Biochemist: The target is a DapH/DapD/GlmU-related protein from Actinomycetes: MFLVTIAKRILFNRLPETKRVRMWPSLGQVGSDVRLTGYPNFGSEPFLIEIGSHVTISANVAFVNHDGGARVFRDASPNLHVYNRISVGSHVFIGMGTIILPGVTIGDRCVIGAGSVVTRDIPDGSVAVGVPCRVIKSIDEYETGVRLKGIDWPIGQYDESWRRKLLSLYPSPAVSKQRHT

The starting design is a 72-residue minibinder: SLEDKVDAGVDKAVKKLEGVKNISLDEVKKIMKSMIMSFLAISDDDDEDWSLPFVVTDEDGNKHHVTVDVKR

Predicted starting complex, target first:
């Protein structure tokens, strides 16, 4: 038989970040202002995922709604399947490469660090990182640090002036010039 | 209409597939149209032309690259 495919990743990249989530119409409830900054993995059961409002999901975040490990018992239990829901609250940032396991609820006002494996619920107002993911501070403690180090810049204006500003704020370390030989 | 513009783009693009054995051009058109309509409904940008890259893999495993242009 023949097959027709489209370059979904190319089309994804042409969409505004807040419209990208609409490429998965089978997701459960999805709030407003959900931004996908890179291509996600919503897995085989996207209807078991719900996402609140004002959520940013970075590249390569994986939602794992089933435990495929059940397959090792299928000689004795040939129809065994393990599924669960995943819920993400509102005002949440999920860092690149995070894996979220079945049954996890991430609360409101949370930051999940890049590369985390979220095995347990994350309470509201948490900053959590690691493998396994654990809460390391409150969101309020995190906010203090962000406000001390942050800069203001217009959203979406990432042009030459932006590049020059960043280079001036974060210059290269000085290096010795090699003497002419 | 948008649907008419999509039909025109699909019809033009699949002319490159005329003579290819082991495909149904009518089914290829239906699949492409369905995918394009779904994507353009998400885009919601009436001012932008779209170039939509497809790969049609025939029964022999040969890949045919076809681009559908939609002028809006």
């Amino acid at each position: 038989m023949f097959l027709v495919t489209i370059a979904k990743r190319i089309l994804f990249n042409r969409l505004p970040e807040t419209k990208r989530v609409r490429m998965w119409p089978s997701l459960g409830q999805v709030g407003s202002d959900v931004r996908l900054t890179g291509y996600p993995n919503f897995g085989s059961e996207p209807f078991l995922i719900e996402i609140g409002s004002h959520v940013t999901i970075s590249a390569n975040v994986a939602f794992v709604n089933h435990d495929g490990g059940a397959r090792v018992f299928r000689d004795a239990s040939p129809n065994l399947h393990v599924y669960n829901r995943i819920s993400v609250g509102s005002h949440v940032f999920i860092g690149m490469g995070t894996i979220i396991l079945p049954g996890v609820t991430i609360g409101d006002r949370c930051v999940i660090g890049a590369g985390s494996v979220v095995t347990r619920d994350i309470p509201d107002g948490s900053v959590a990182v690691g493998v396994p993911c654990r809460v390391i501070k409150s969101i309020d403690e995190y906010e203090t640090g962000v406000r001390l180090k942050g800069i203001d810049w217009p959203i979406g204006q990432y042009d030459e002036s932006w590049r020059r500003k960043l280079l001036s704020l974060y210059p290269s370390p000085a290096v010795s010039k090699q003497r002419h030989t | 209409s948008l649907e008419d513009k999509v039909d025109a783009g699909v019809d033009k693009a699949v002319k490159k597939l005329e003579g290819v054995k082991n495909i149904s051009l009518d089914e290829v058109k239906k699949i492409m149209k369905s995918m394009i309509m779904s994507f353009l409904a998400i885009s919601d940008d009436d001012d932008e032309d779209w170039s939509l890259p497809f790969v049609v893999t025939d029964e022999d495993g040969n890949k045919h690259h076809v681009t559908v242009d939609v002028k809006r």

Where does it sit?

Structural biologist: Along the target's N-terminal strand and the helical region that follows. All structures and outcomes here are computed rather than measured, with each effect coming from a comparison of predicted interfaces.

Biochemist: In the first round, does changing the binder by I36V make it bind better?

Structural biologist: No, predicted binding stays about the same. Neither side chain at this position in the binder's second helix makes steady contact with the target. The starting design stays.

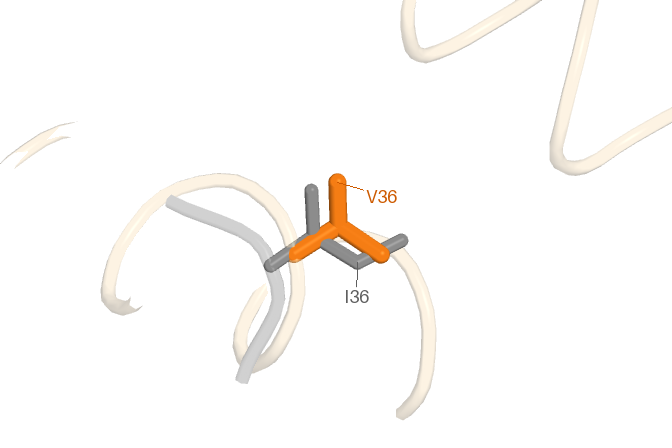
I36V, with no target residue near enough to draw; close-ups show old side chains in gray, new ones in orange and target residues in blue. In every panel, a dashed line is a polar contact in that particular model; the text goes by what most predictions agree on, which may be fewer bonds.

Biochemist: Do M32A and E48Y disrupt association?

Structural biologist: Yes, predicted association worsens. Binder M32 only grazes target V4, while loop residue E48 forms a salt bridge with target R14. Losing that charge pair may matter, but the variant cannot be placed reliably.

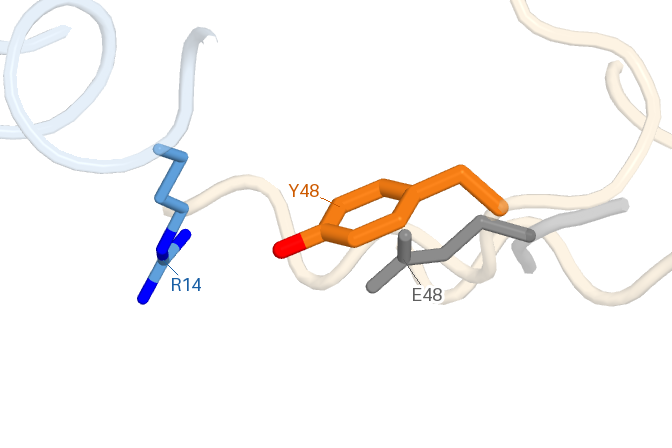
E48Y beside target R14.

Biochemist: Would binding be better or worse after N22L and F54V?

Structural biologist: Worse, by prediction. Binder N22 skims target F2, and F54, on the binder's strand, rests against target V4 and I6. Valine may underfill that hydrophobic patch, though the new arrangement is uncertain.

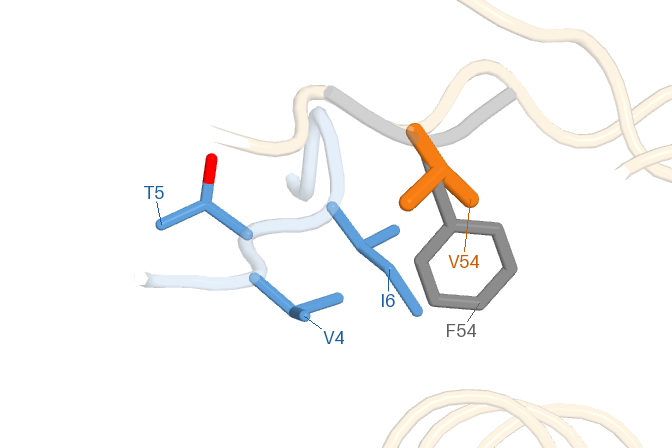
F54V with target V4, T5 and I6.

Biochemist: Do I31Y and I42E weaken binding?

Structural biologist: Yes, in the model, which finds no dependable placement. On the binder's helix, I31 meets target V4, and I42 lies against target L15, K19, R22 and M23. A bulky ring or a carboxylate may fit poorly where isoleucine packs.

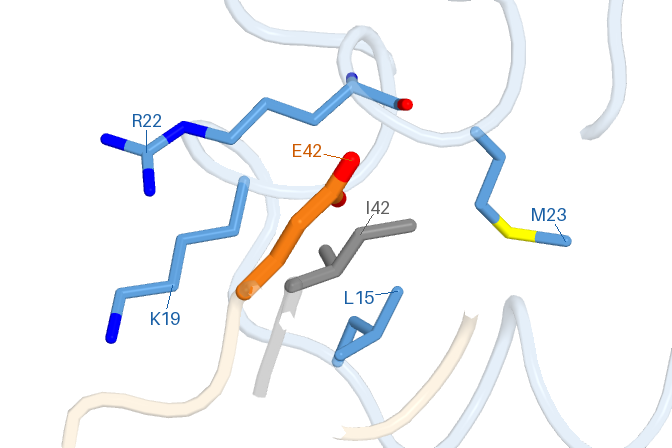
I42E overlaid on the earlier pose, with target L15, K19, R22 and M23.

Biochemist: Is the binder improved by L52F?

Structural biologist: It appears so, with a large predicted gain. On the binder's strand, leucine touches target L11, while phenylalanine reaches I6 too, probably filling the hydrophobic space better. Binder D49 also gains a backbone hydrogen bond to target R14. This becomes the best design so far.

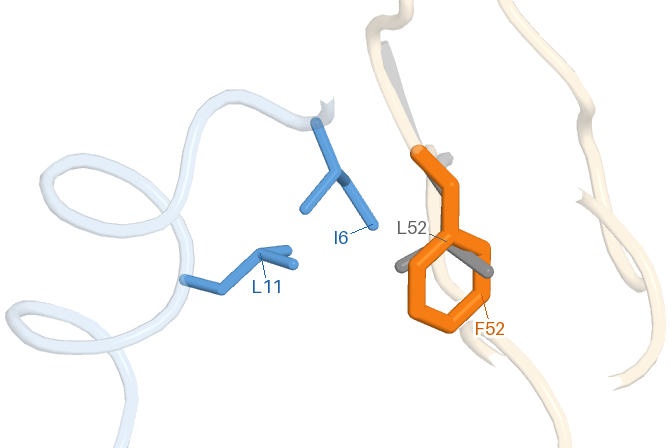
L52F with target I6 and L11.

Biochemist: Do W50K and D58I make that design bind better?

Structural biologist: No, predicted binding is far worse. Binder W50 covers target L11 and R14, while D58 brushes target M1 and F2. Lysine might repel R14, but the new contacts are uncertain and neither change is isolated.

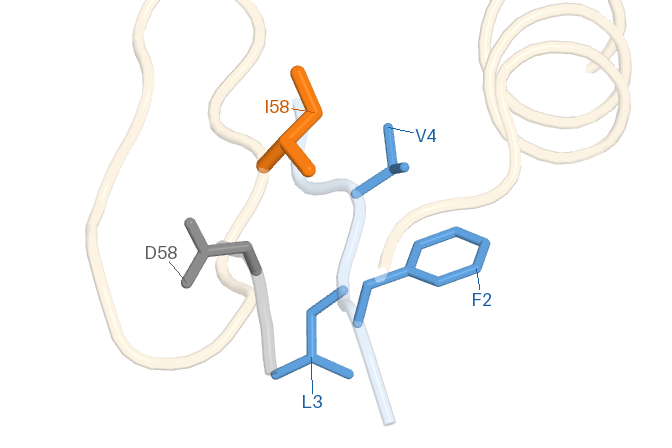
D58I overlaid on the earlier pose, with target F2, L3 and V4.

Biochemist: Does S24T disrupt association?

Structural biologist: No, modelled association is essentially unaffected. Either loop residue leans on target F2. Binder E59 also picks up contact with F2, to no clear benefit, so serine stays.

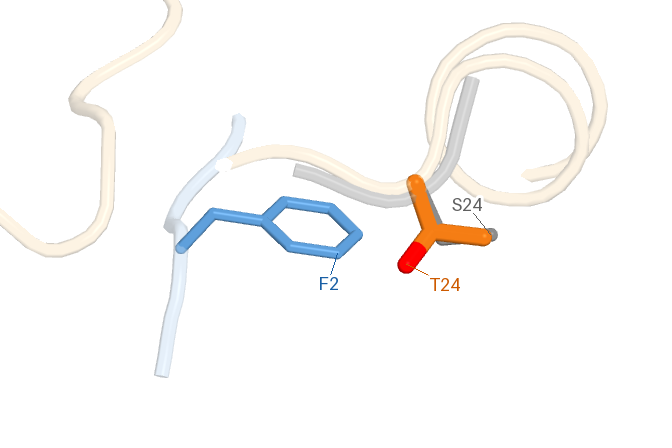
S24T beside target F2.

Biochemist: Better or worse after V55L and V56A?

Structural biologist: Worse, the prediction suggests. Binder position 55 keeps its backbone pairing with target T5 but loses another hydrogen bond to it, and position 56 loses its light touch on target V4. Removing two strand-favoring valines may loosen the strand.

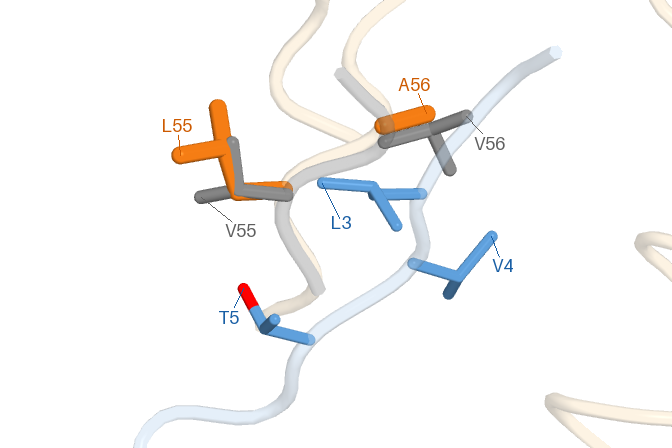
V55L and V56A with target L3, V4 and T5.

Biochemist: Do V28I and I42T weaken binding?

Structural biologist: Yes, predicted binding falls sharply, leaving no trustworthy placement. Binder V28 nestles against target F2 and V4, and I42 against target L15, R22 and M23. Crowding at the first site or lost hydrophobic surface at the second could be responsible.

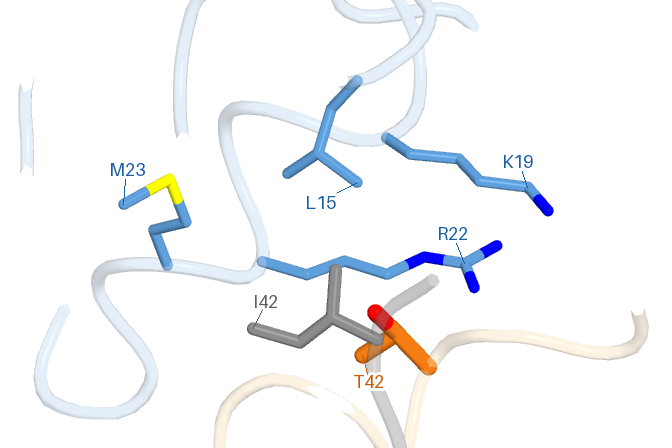
I42T overlaid on the earlier pose, with target L15, K19, R22 and M23.

Biochemist: Is the binder improved by D44G and V55T?

Structural biologist: It is predicted to be, and both changes join the best design so far. Binder loop position 44 still grazes target K19, and T55 keeps valine's hydrogen bonds to target T5, so the contacts don't explain the gain.

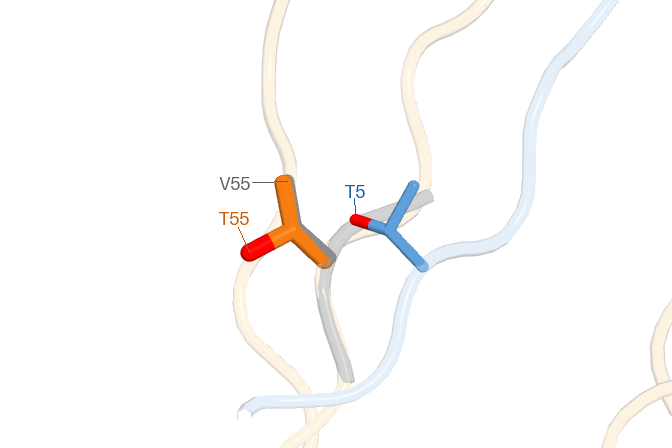
V55T beside target T5.

Biochemist: Does E59D make it bind better?

Structural biologist: No, expected binding is about the same. The shorter acid in this binder loop keeps its packing and hydrogen bond with target M1 and adds a bond to target F2's backbone. It isn't carried forward.

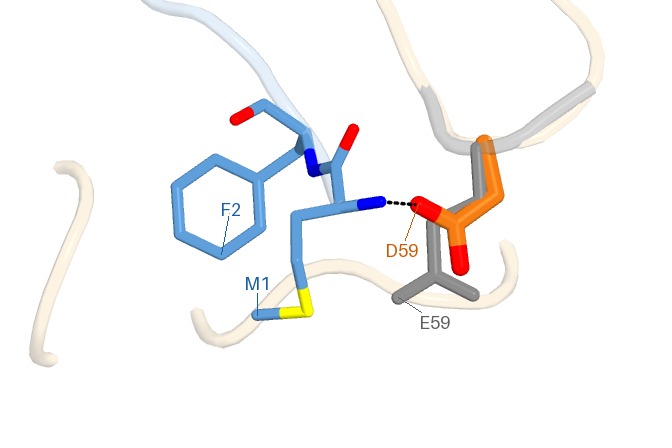
E59D with target M1 and F2.

Biochemist: Do M32N and E48K disrupt association?

Structural biologist: Yes, computed association suffers. Binder position 32 still skims target V4, but the salt bridge to target R14 disappears, plausibly because both side chains are now positive. Binder D49 and T55 each lose a hydrogen bond, to target R14 and T5 respectively, and binder W50 leaves target L11.

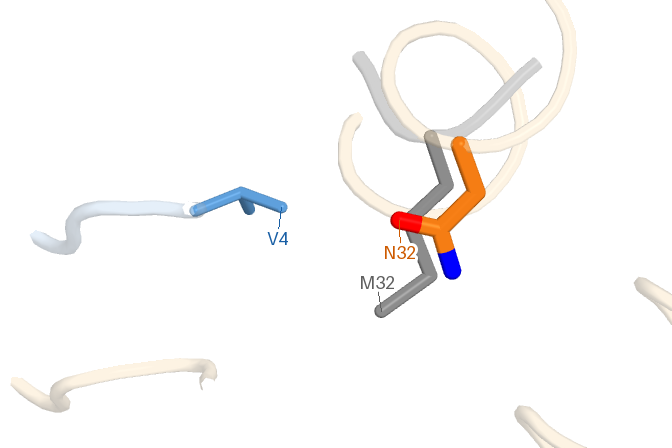
M32N beside target V4.

Biochemist: Would it bind better or worse with I31V and E48A?

Structural biologist: Worse, according to the model. Binder V31 still meets target V4, but alanine cannot form a salt bridge with target R14. Every round replacing E48 fares worse, which suggests the charge matters, although each includes another change.

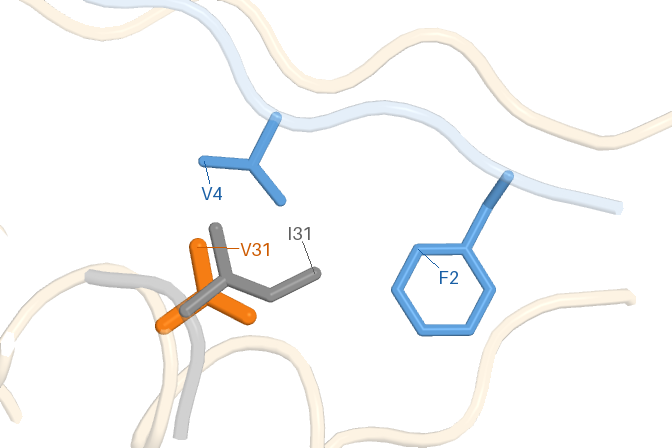
I31V with target F2 and V4.

Biochemist: Do F52R and P53A weaken binding?

Structural biologist: Yes, the predicted loss is large. Binder F52 sits against target I6 and L11, while P53 touches target A7 and pairs with its backbone. Arginine probably suits that nonpolar surface badly, and alanine may loosen the backbone, but the variant's position is unresolved.

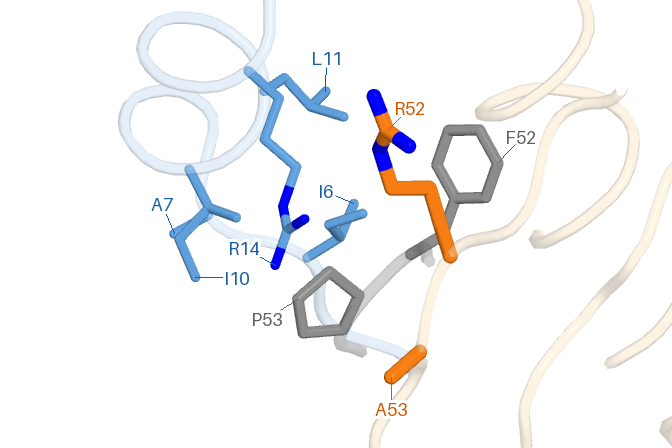
F52R and P53A with target I6, A7, I10, L11 and R14.

Biochemist: Is the binder improved by E27V and D58P?

Structural biologist: It appears not; predicted binding hardly moves. Binder helix position 27 still contacts target F2, and position 58 still brushes target M1 and F2, though binder T55 loses a hydrogen bond to target T5. Neither change is kept.

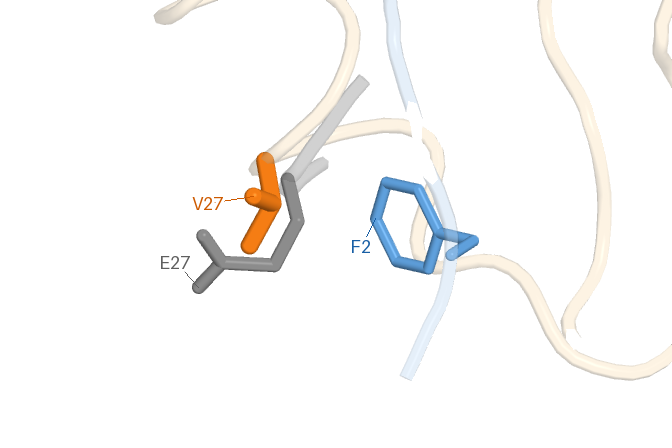
E27V beside target F2.

Biochemist: Do S38D and W50E make it bind better?

Structural biologist: Yes, predicted binding goes up, and both are kept. Binder helix position 38 has no steady target contact either way. Position 50 trades packing against target L11 and R14 for a salt bridge with R14, a plausible but unisolated cause. The backbone hydrogen bond to R14 shifts from binder D49 to S51, and binder F52 loses contact with target I6.

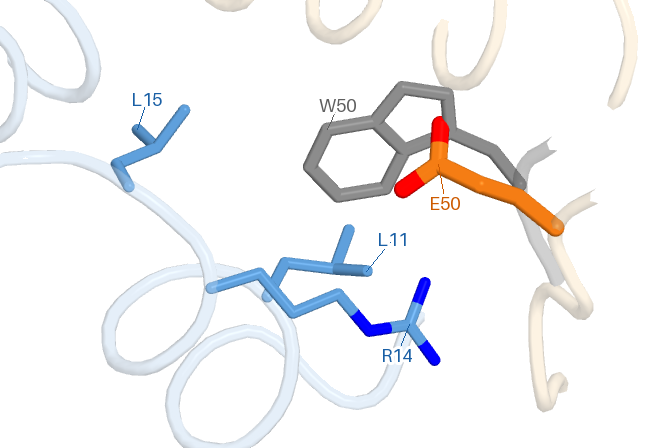
W50E with target L11, R14 and L15.

Biochemist: Do S24D and S43A disrupt association?

Structural biologist: No, predicted association is much the same. Binder D24 still leans on target F2, and A43 keeps the hydrogen bond to target K19, which uses the binder's backbone. Binder E59 loses its hydrogen bond to target M1. Neither change is retained.

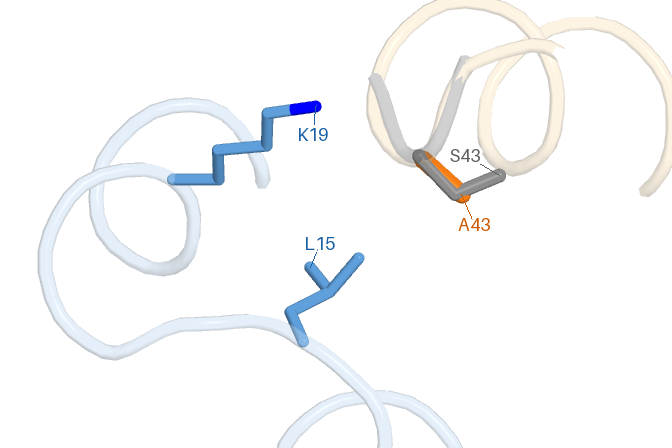
S43A with target L15 and K19.

Biochemist: Which design is best overall?

Structural biologist: The one carrying S38D, D44G, W50E, F52 in place of leucine, and V55T, with a confidently modelled interface and far better predicted binding than the start: SLEDKVDAGVDKAVKKLEGVKNISLDEVKKIMKSMIMDFLAISGDDDEDESFPFTVTDEDGNKHHVTVDVKR

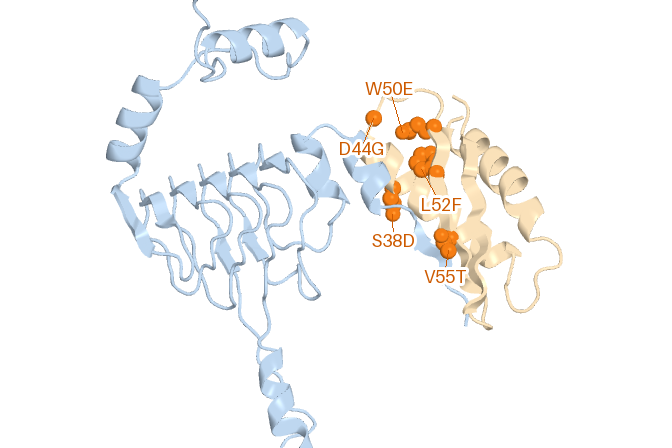
The final complex, with the target pale blue, the binder pale orange and side chains that differ from the start as orange spheres.

Biochemist: What does this target want from a binder?

Structural biologist: The predictions favor strand pairing flanked by hydrophobic packing. Binder P53, T55 and T57 pair with the backbone of target A7, T5 and L3. Binder V28, I31, M35 and F54 cover target F2, V4 and I6, while binder F39 and I42 meet the helical region. Phenylalanine at binder position 52, against target L11, is the only gain traced to a single change. An acidic partner for target R14 also looks favored, supplied first by binder E48 and finally by E50.

The predictions disfavor lysine near target R14, arginine at binder position 52, polar replacements for binder I42 and a smaller side chain at 54, though all those warnings come from paired changes. Binder positions 24, 36 and 59 tolerate conservative changes without clear benefit.